The target is a methylated-DNA-[protein]-cysteine S-methyltransferase DNA binding domain-containing protein from Caldivirga.

Target sequence: MKNHNQPLLLRLGGDLGLLVHRDYRGLIYRSSIVKVSVHLRKAGDVAIADYVEMDPLSTVRATRIPNNSLGLVMLAMLAIPRGFVASYSDIAELLNMTPRLVGLFASRNPIPVIVPCHRVVNRDGTVGGYSAWARDGRGVKALLLSMERVRINGFKVDREHFMDPRELKDNFYRIYNYYHALISERNGHSEED

Starting binder, a 92-residue minibinder and the first template: SEEELKKEYEELLKKLSKLYEEFKELVEKGSKNNEQAQKILQAAKELIVKLEKVLGENSSKEEIDNVLFKVINTMMQIKRMKKSMEEKIKNQ

In silico complex, binder last:
């Protein structure tokens, strides 16, 4: 039996870490940004690895994404590759939501970084001061983007890093179709447990 | 706040209503006998009524969230089907 009751500590860079929680099947259902130095002092001997981003389909397979409006926004955020951003407005147009509803659901993302809510910015490029579960919000968001080589000046992302909305849509539907095929397959086999 | 959320849901109602009318027109012009298109039109019509009802009542968050999810999915279906139908017309 794997020890899924213990969270994983992954290095993001500097003293930033990602604490990752898995369920009994090993699926990631929660993460949180922590200071590595503080967490190690509290936890003692914890295995530490470097965070390595998975491709979006592998992320879907490894995580628990709910089949609801929050899950739709999570899948849309997964459609934004490392080194790129999308606006709340672009995601709202994709999902037939409003930008404010997208922001609300993005703030409720239970697995930040792995599902990259930090890659969603305002239409004008400003990094919003926004994540309900991250107290360092705007600063940490900008730092994560900088680690991804996104160019930011005065909390404003350069236009070169914005995704083409057509590419965002294509990525989203590839991920969306995979997600639904995956949860359909899992539901069809769940009675064997 | 609840007042801000209600404004957002009212905006979604406007979006759904507009998309419904556009799709209805397209189906009537070229796809009257398409069973899938007719089912989606009927679902959208019912969701407009249901969204109006939950906005006018003191409905629970779960009820509103469920209606919202169905509205979003139905609009996605309509947009994809509209695009497919418009592409077929262009290619003729």
């Amino acid at each position: 039996m794997k020890n899924h009751n213990q969270p994983l500590l992954l290095r993001l860079g500097g003293d930033l870490g990602l604490l990752v929680h898995r369920d009994y099947r090993g699926l990631i259902y929660r993460s949180s940004i922590v200071k590595v130095s503080v967490h190690l002092r509290k936890a003692g001997d914890v295995a530490i690895a470097d965070y390595v981003e998975m491709d979006p389909l592998s992320t879907v397979r490894a995580t628990r994404i709910p089949n609801n409006s929050l899950g739709l926004v999570m899948l849309a955020m997964l459609a934004i590759p490392r080194g790129f951003v999308a606006s709340y407005s672009d995601i709202a147009e994709l999902l037939n939501m409003t930008p404010r509803l997208v922001g609300l659901f993005a703030s409720r993302n239970p697995i930040p970084v792995i599902v990259p809510c930090h890659r969603v910015v305002n239409r004008d490029g400003t990094v919003g001061g926004y994540s309900a579960w991250a107290r360092d919000g705007r600063g940490v968001k900008a730092l994560l983007l900088s680690m991804e080589r996104v160019r930011i000046n005065g909390f404003k992302v350069d236009r070169e890093h914005f995704m083409d909305p057509r590419e965002l849509k294509d990525n989203f539907y590839r991920i969306y179709n995979y997600y639904h095929a995956l949860i359909s397959e899992r539901n069809g086999h769940s009675e064997e447990d | 706040s609840e007042e801000e959320l209600k404004k957002e849901y009212e905006e979604l109602l406007k979006k759904l209503s507009k998309l419904y009318e556009e799709f209805k027109e397209l189906v009537e012009k070229g796809s009257k006998n398409n069973e899938q298109a007719q089912k989606i039109l009927q679902a959208a019509k019912e969701l407009i009524v249901k969204l109006e009802k939950v906005l006018g009542e003191n409905s629970s968050k779960e009820e509103i969230d469920n209606v919202l999810f169905k509205v979003i999915n139905t609009m996605m279906q309509i947009k994809r089907m509209k695009k497919s139908m418009e592409e077929k017309i262009k290619n003729q």

Every structure and every effect described here is computed by a structure prediction model; nobody has measured binding.

Problem: On helix 3 of the binder, F69 lies against N67, N68 and L72 of the target, and I72 lies against the target's L72 and M97. The variant is F69->T + I72->N, which trades two greasy side chains for smaller or more polar ones. What happens to the interface?

Solution: The variant underperforms the template in silico by a wide margin, so the template stays. The model no longer places the binder with confidence, and no new contacts can be read. A likely reason is lost nonpolar surface facing L72 and M97, though the pair cannot say which replacement matters more.

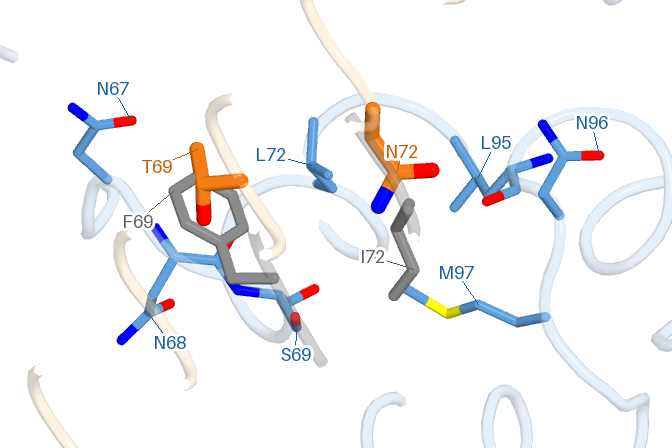
Close-up of F69->T + I72->N near target residues N67, N68, L72 and M97, with the old side chains gray, the new ones orange and the target's residues blue. These views use one predicted model apiece and draw its polar contacts as dashes; some don't hold up in repeat predictions, and the text doesn't count them.

Problem: Y9 on binder helix 1 rests on the target's L101, while R80 on helix 3 lies along the target's Y173. Both are cut back to a methyl group in Y9->A + R80->A. Can the interface spare them?

Solution: Predicted binding is strongly reduced, and the template is kept. Again the model settles on no trustworthy placement. Alanine offers far less surface to L101 and Y173, which probably contributes, but the two losses are not separated here.

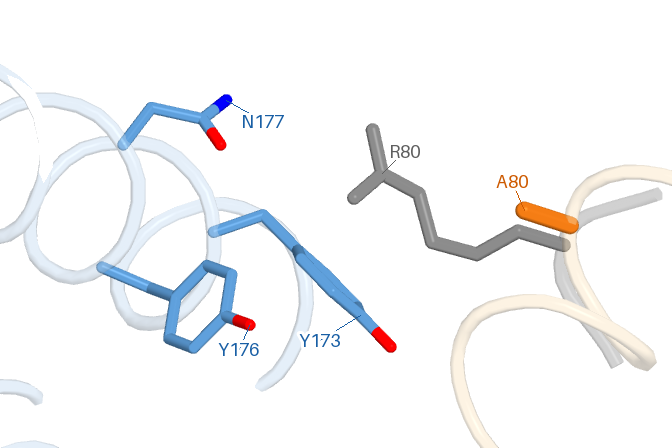
Close-up of R80->A near target residues Y173, Y176 and N177.

Problem: On helix 1, E4 makes only a light contact with the target's R100, and L12 sits against M97 and L101. The variant E4->L + L12->F removes a negative charge and enlarges a nonpolar side chain. Does more grease help?

Solution: It is computed to be very unfavorable, and the template does not change. The binder's placement becomes uncertain, so the new side chains have no reliable contacts to report. Phenylalanine may be too bulky for the place leucine fills, and leucine at 4 gives up a charge that suits R100; either could be at work.

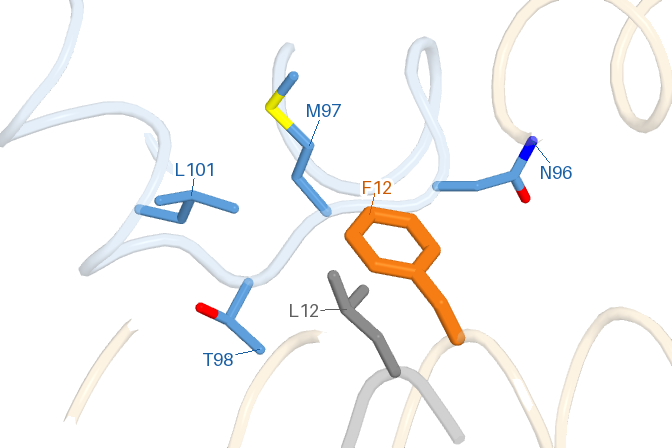
Close-up of L12->F near target residues N96, M97, T98 and L101.

Problem: K15, further along helix 1, only grazes the target's M97. Replacing it with a nonpolar residue, K15->L, might seem a natural match for methionine. Is it?

Solution: The replacement is expected to hurt, clearly though less drastically than the variants so far, and the template stands. L15 finds no lasting partner on the target, and elsewhere the binder's K79 loses its salt bridge with the target's E93. That lost charge pairing may account for part of the drop.

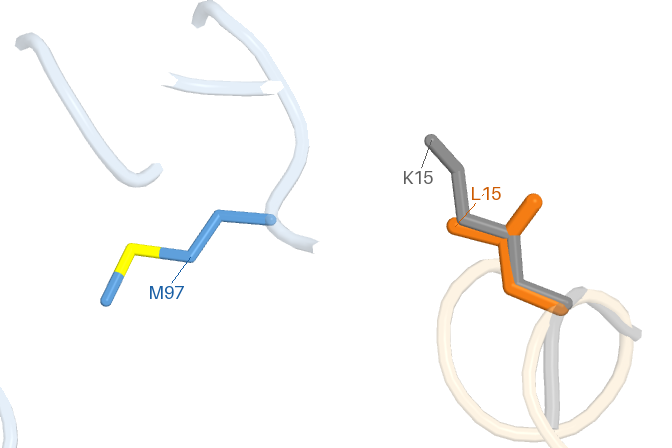
Close-up of K15->L near target residue M97.

Problem: E8 on helix 1 hydrogen-bonds to the target's T98 and also touches R100 and L101. In E8->M, a side chain of similar length takes over without the charge. Is length enough?

Solution: Apparently not: the variant falls far behind the template in predicted binding and is set aside. No dependable pose emerges. Methionine cannot offer a negative charge to R100, which is a plausible reason for the loss.

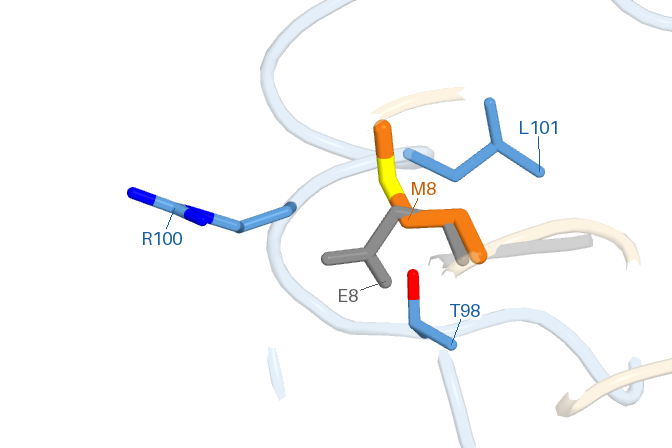
Close-up of E8->M near target residues T98, R100 and L101.

Problem: L68 on helix 3 sits against the target's F105. With L68->Y, an aromatic ring would meet an aromatic ring. Would that be a better match?

Solution: Predicted binding is greatly reduced, and L68 remains in the template. The model has no confident arrangement to offer for Y68. Tyrosine is larger than leucine and carries a polar hydroxyl, so size, polarity or both may be the trouble.

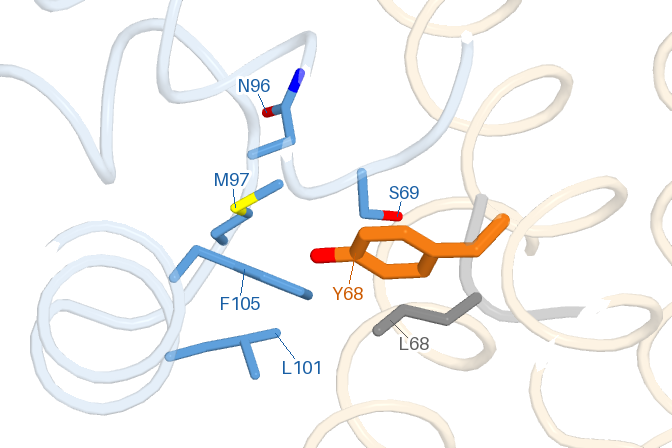
Close-up of L68->Y near target residues S69, N96, M97, L101 and F105.

Problem: Now position 68 turns small and polar while its neighbor keeps its ring: L68->N + F69->Y. In the template, L68 meets the target's F105 and F69 covers N67, N68 and L72. What does the pair do?

Solution: The variant is expected to hurt badly, and the template is unchanged. Yet Y69 looks well placed: it keeps N67, N68 and L72, adds S69, and hydrogen-bonds to N67. N68 of the binder merely brushes the target's S69 and loses F105. The contacts alone do not explain so large a drop, and a good-looking hydrogen bond evidently does not guarantee a good prediction.

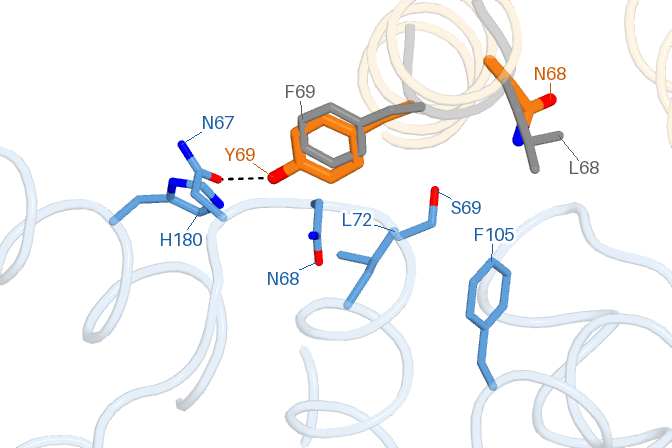
Close-up of L68->N + F69->Y near target residues N67, N68, S69, L72, F105 and H180.

Problem: Return to E8, with its hydrogen bond to the target's T98 and its contacts with R100 and L101. The replacement E8->K reverses the charge. How does the target respond?

Solution: The variant underperforms by a large margin in silico, leaving the template in place. The binder's position is no longer predicted with confidence. Placing a positive lysine near the positive R100 should cause repulsion, and this fits the earlier failure of uncharged methionine.

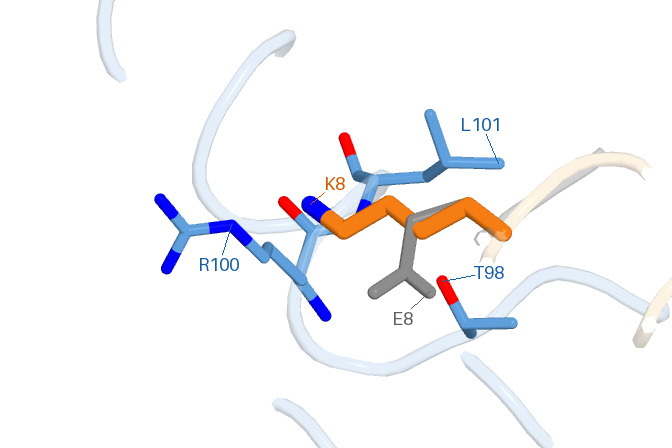
Close-up of E8->K, with the variant laid onto the earlier design's pose, near target residues T98, R100 and L101.

Problem: Y9 touches the target's L101, and I72 touches L72 and M97. In Y9->F + I72->Y, a hydroxyl leaves position 9 while a larger, more polar ring arrives at 72. Is this a fair exchange?

Solution: It is computed to be strongly unfavorable, and neither replacement is carried forward. No reliable pose is available to inspect. Tyrosine may be too large or too polar where isoleucine sits, but the change at position 9 could also contribute.

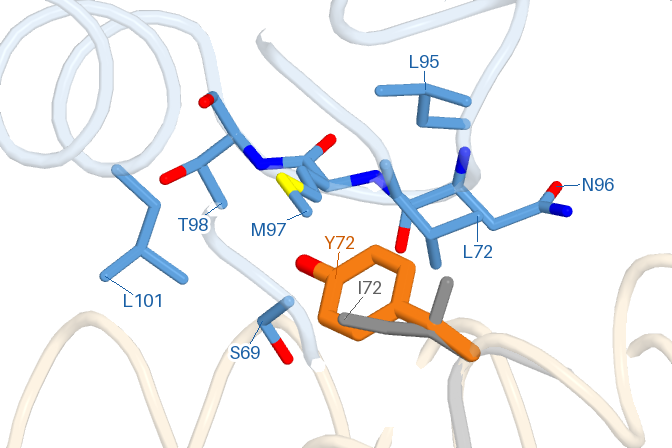
Close-up of I72->Y, with the variant laid onto the earlier design's pose, near target residues S69, L72, L95, N96, M97, T98 and L101.

Problem: E4 lightly touches the target's R100. E4->D keeps the negative charge and shortens the side chain. Does one methylene matter?

Solution: Predicted binding is essentially unchanged, so the template keeps E4. D4 is modelled in a salt bridge with R100, a contact that looks stronger on paper but brings no visible gain. Perhaps the preserved charge is what counts, and either acid supplies it.

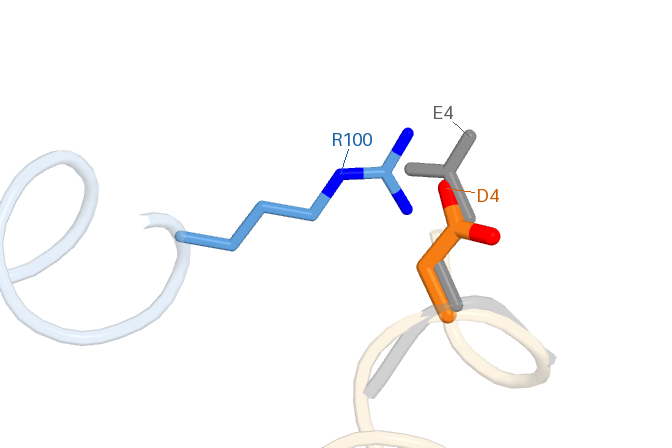
Close-up of E4->D near target residue R100.

Problem: L68 still leans on the target's F105. L68->V trims the side chain while keeping it nonpolar. Does the interface miss the lost bulk?

Solution: This variant outperforms the template in silico, and V68 is carried forward. Oddly, V68 gives up F105 and makes only slight contact with the target's S69, so its contacts do not explain the gain. A compact nonpolar residue may simply fit here better, in line with the poor showing of the larger tyrosine.

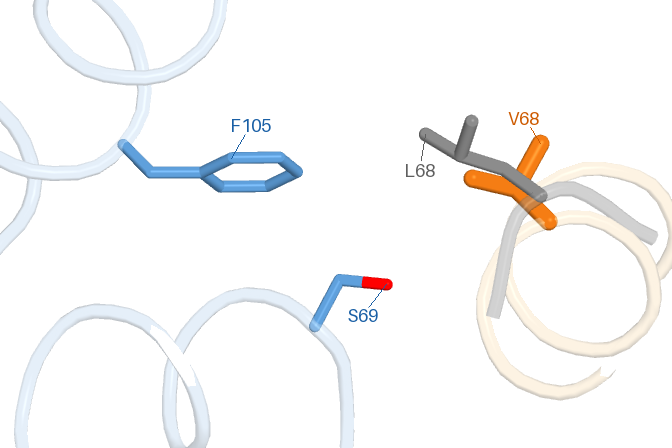
Close-up of L68->V near target residues S69 and F105.

Problem: In the template, now with V68, L12 on helix 1 fits against the target's M97 and L101. L12->E puts a charge between the binder and those nonpolar partners. Can it be accommodated?

Solution: Predicted binding drops sharply, and L12 stays. The model cannot place the binder with confidence. Burying a charged group against methionine and leucine is costly, which probably explains the result.

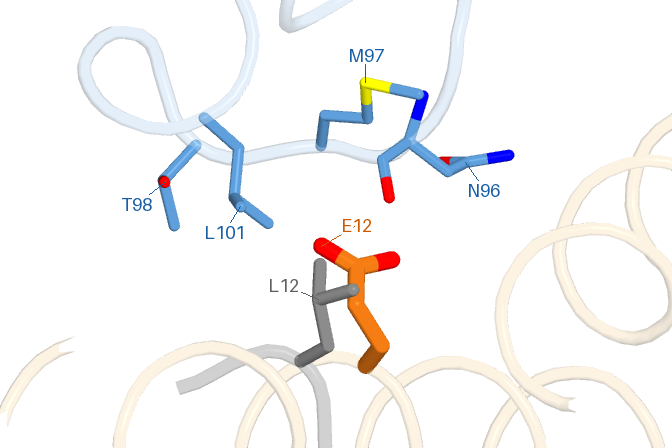
Close-up of L12->E near target residues N96, M97, T98 and L101.

Problem: E8 keeps its hydrogen bond to the target's T98 and its contact with R100 and L101, while D65 on helix 3 lightly meets S69. The variant E8->Y + D65->N removes both negative charges. Can polar but neutral groups stand in?

Solution: The variant is expected to hurt severely, and the template is retained. No firm pose results. Loss of negative charge near R100 is a likely factor, consistent with methionine and lysine at position 8, although the part played by D65->N remains unknown.

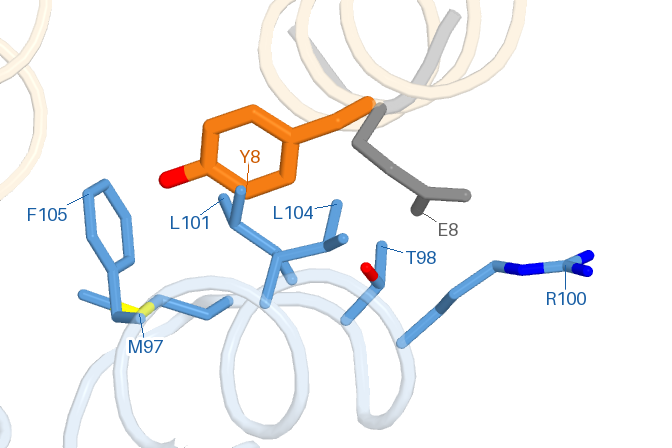
Close-up of E8->Y, with the variant laid onto the earlier design's pose, near target residues M97, T98, R100, L101, L104 and F105.

Problem: R80 lies against the target's Y173, and K88, near the end of the binder, has no lasting target contact. Consider R80->E + K88->M. Does reversing the charge at position 80 matter?

Solution: The variant performs about as well as the template, which therefore stays as it is. E80 trades the contact with Y173 for a salt bridge to the target's K169, and M88 still touches nothing steadily. The new charge pairing may offset the lost contact.

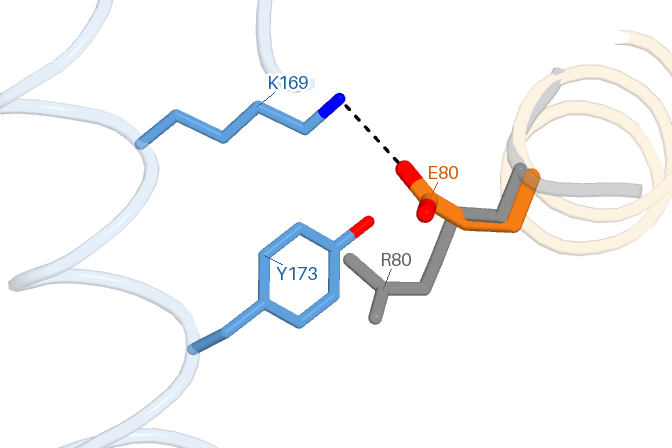
Close-up of R80->E near target residues K169 and Y173.

Problem: L5 on helix 1 makes light contact with the target's L101, L104 and R108, while K61 on helix 3 sits near R108, positive beside positive. The variant is L5->W + K61->S. What do a large aromatic and a lost charge do together?

Solution: Predicted binding is improved, and both replacements enter the template. W5 now lies firmly against L101, L104, F105 and R108, and S61 makes no steady contact. D65 gains a hydrogen bond to the target's S69, while L12 loses M97 and L101. Broader nonpolar contact and relief of repulsion at R108 are both plausible causes; the pair does not divide the credit.

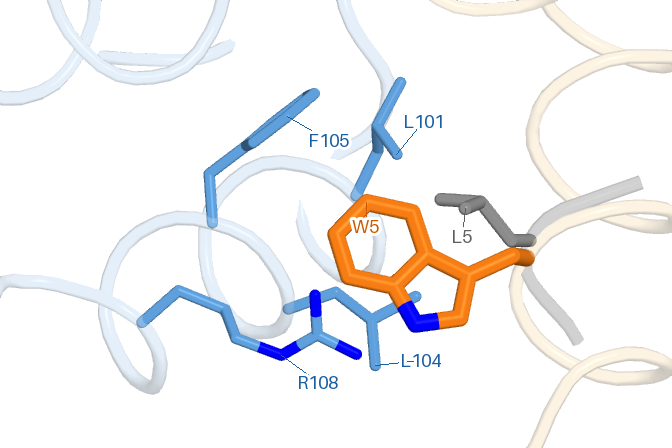
Close-up of L5->W near target residues L101, L104, F105 and R108.

Problem: F69 covers the target's N67, N68 and L72. With two asparagines nearby, F69->K could offer them a hydrogen-bonding partner. Is that worth a phenyl ring?

Solution: It is computed to be highly unfavorable, and F69 stays. K69 does hydrogen-bond to N67, both to its side chain and to its backbone, and the binder's own backbone at 69 bonds to S69. But contact with L72 is gone. Lost nonpolar contact probably outweighs the added polar ones.

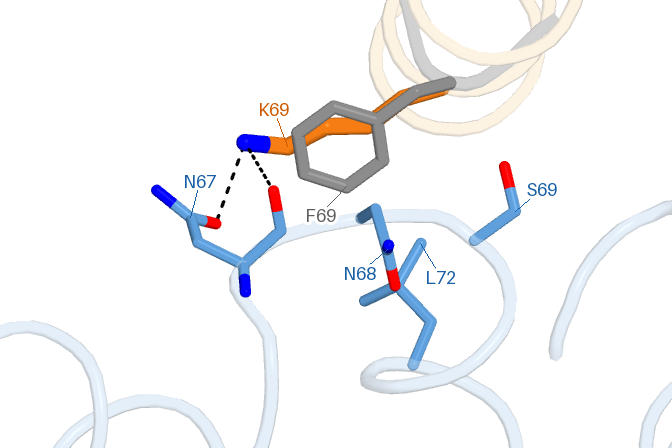
Close-up of F69->K near target residues N67, N68, S69 and L72.

Problem: M76 on helix 3 nestles among the target's F172, Y173 and Y176. K79, one turn on, forms a salt bridge with E93 and a hydrogen bond to N96. What follows from M76->E + K79->Y?

Solution: The variant trails the template by a wide margin in predicted binding and is not adopted. The binder settles in a different pose, where E76 hydrogen-bonds to S69, side chain and backbone alike, and Y79 has no steady partner. Losing a nonpolar residue from an aromatic cluster and a positive one from beside E93 may both contribute.

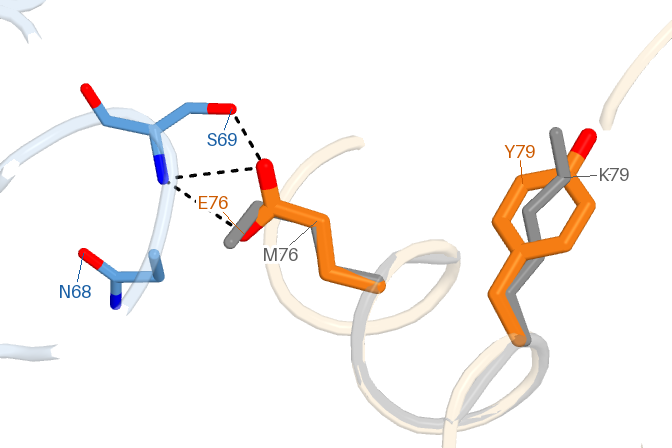
Close-up of M76->E + K79->Y, with the old binder laid onto the new pose, near target residues N68 and S69.

The best design overall is the template carrying L68->V, L5->W and K61->S, and it is predicted to be far better than the starting binder.

Final binder sequence: SEEEWKKEYEELLKKLSKLYEEFKELVEKGSKNNEQAQKILQAAKELIVKLEKVLGENSSSEEIDNVVFKVINTMMQIKRMKKSMEEKIKNQ

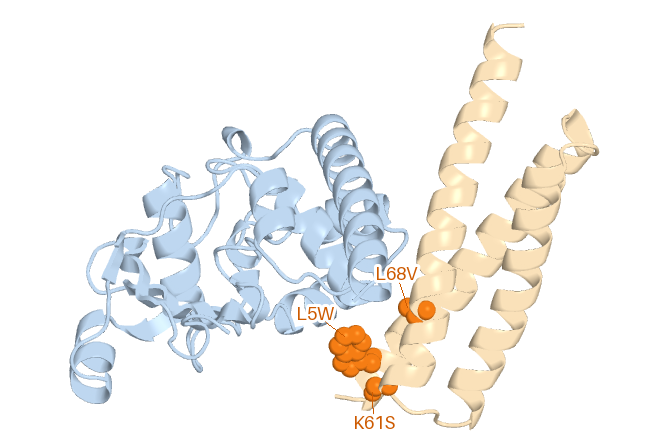
The whole final complex, with the target pale blue, the binder pale orange and the side chains that differ from the start shown as orange spheres.

What, then, does this target want from a binder? The predictions favor two helices with distinct jobs. On helix 1, position 8 calls for a negative charge beside the target's T98 and R100: neutral or positive replacements all fare badly, though tyrosine was tried only alongside D65->N. Position 4 accepts either acid. Position 12 favors leucine and rejects a charge, even though its contacts fade in the final model. Position 5 appears to welcome a broad aromatic over L101, L104, F105 and R108, with the caution that K61->S came with it. Lysine at 15 is preferred to leucine.

On helix 3, position 68 favors a compact nonpolar side chain. Position 69 needs phenylalanine's nonpolar bulk against L72; lysine fails alone, while threonine and tyrosine fail only in company. Isoleucine at 72, methionine at 76 and lysine at 79 look well matched to their surroundings, but each was changed only in a pair, so their separate worth is uncertain. Position 80 seems more tolerant, since glutamate there, with K88->M, costs nothing.

The predictions advise against positive charge near R100 and probably near R108, and against polar groups facing L72, M97 and L101. They also advise against trading nonpolar contact for hydrogen bonds: several variants gain such bonds and still lose ground.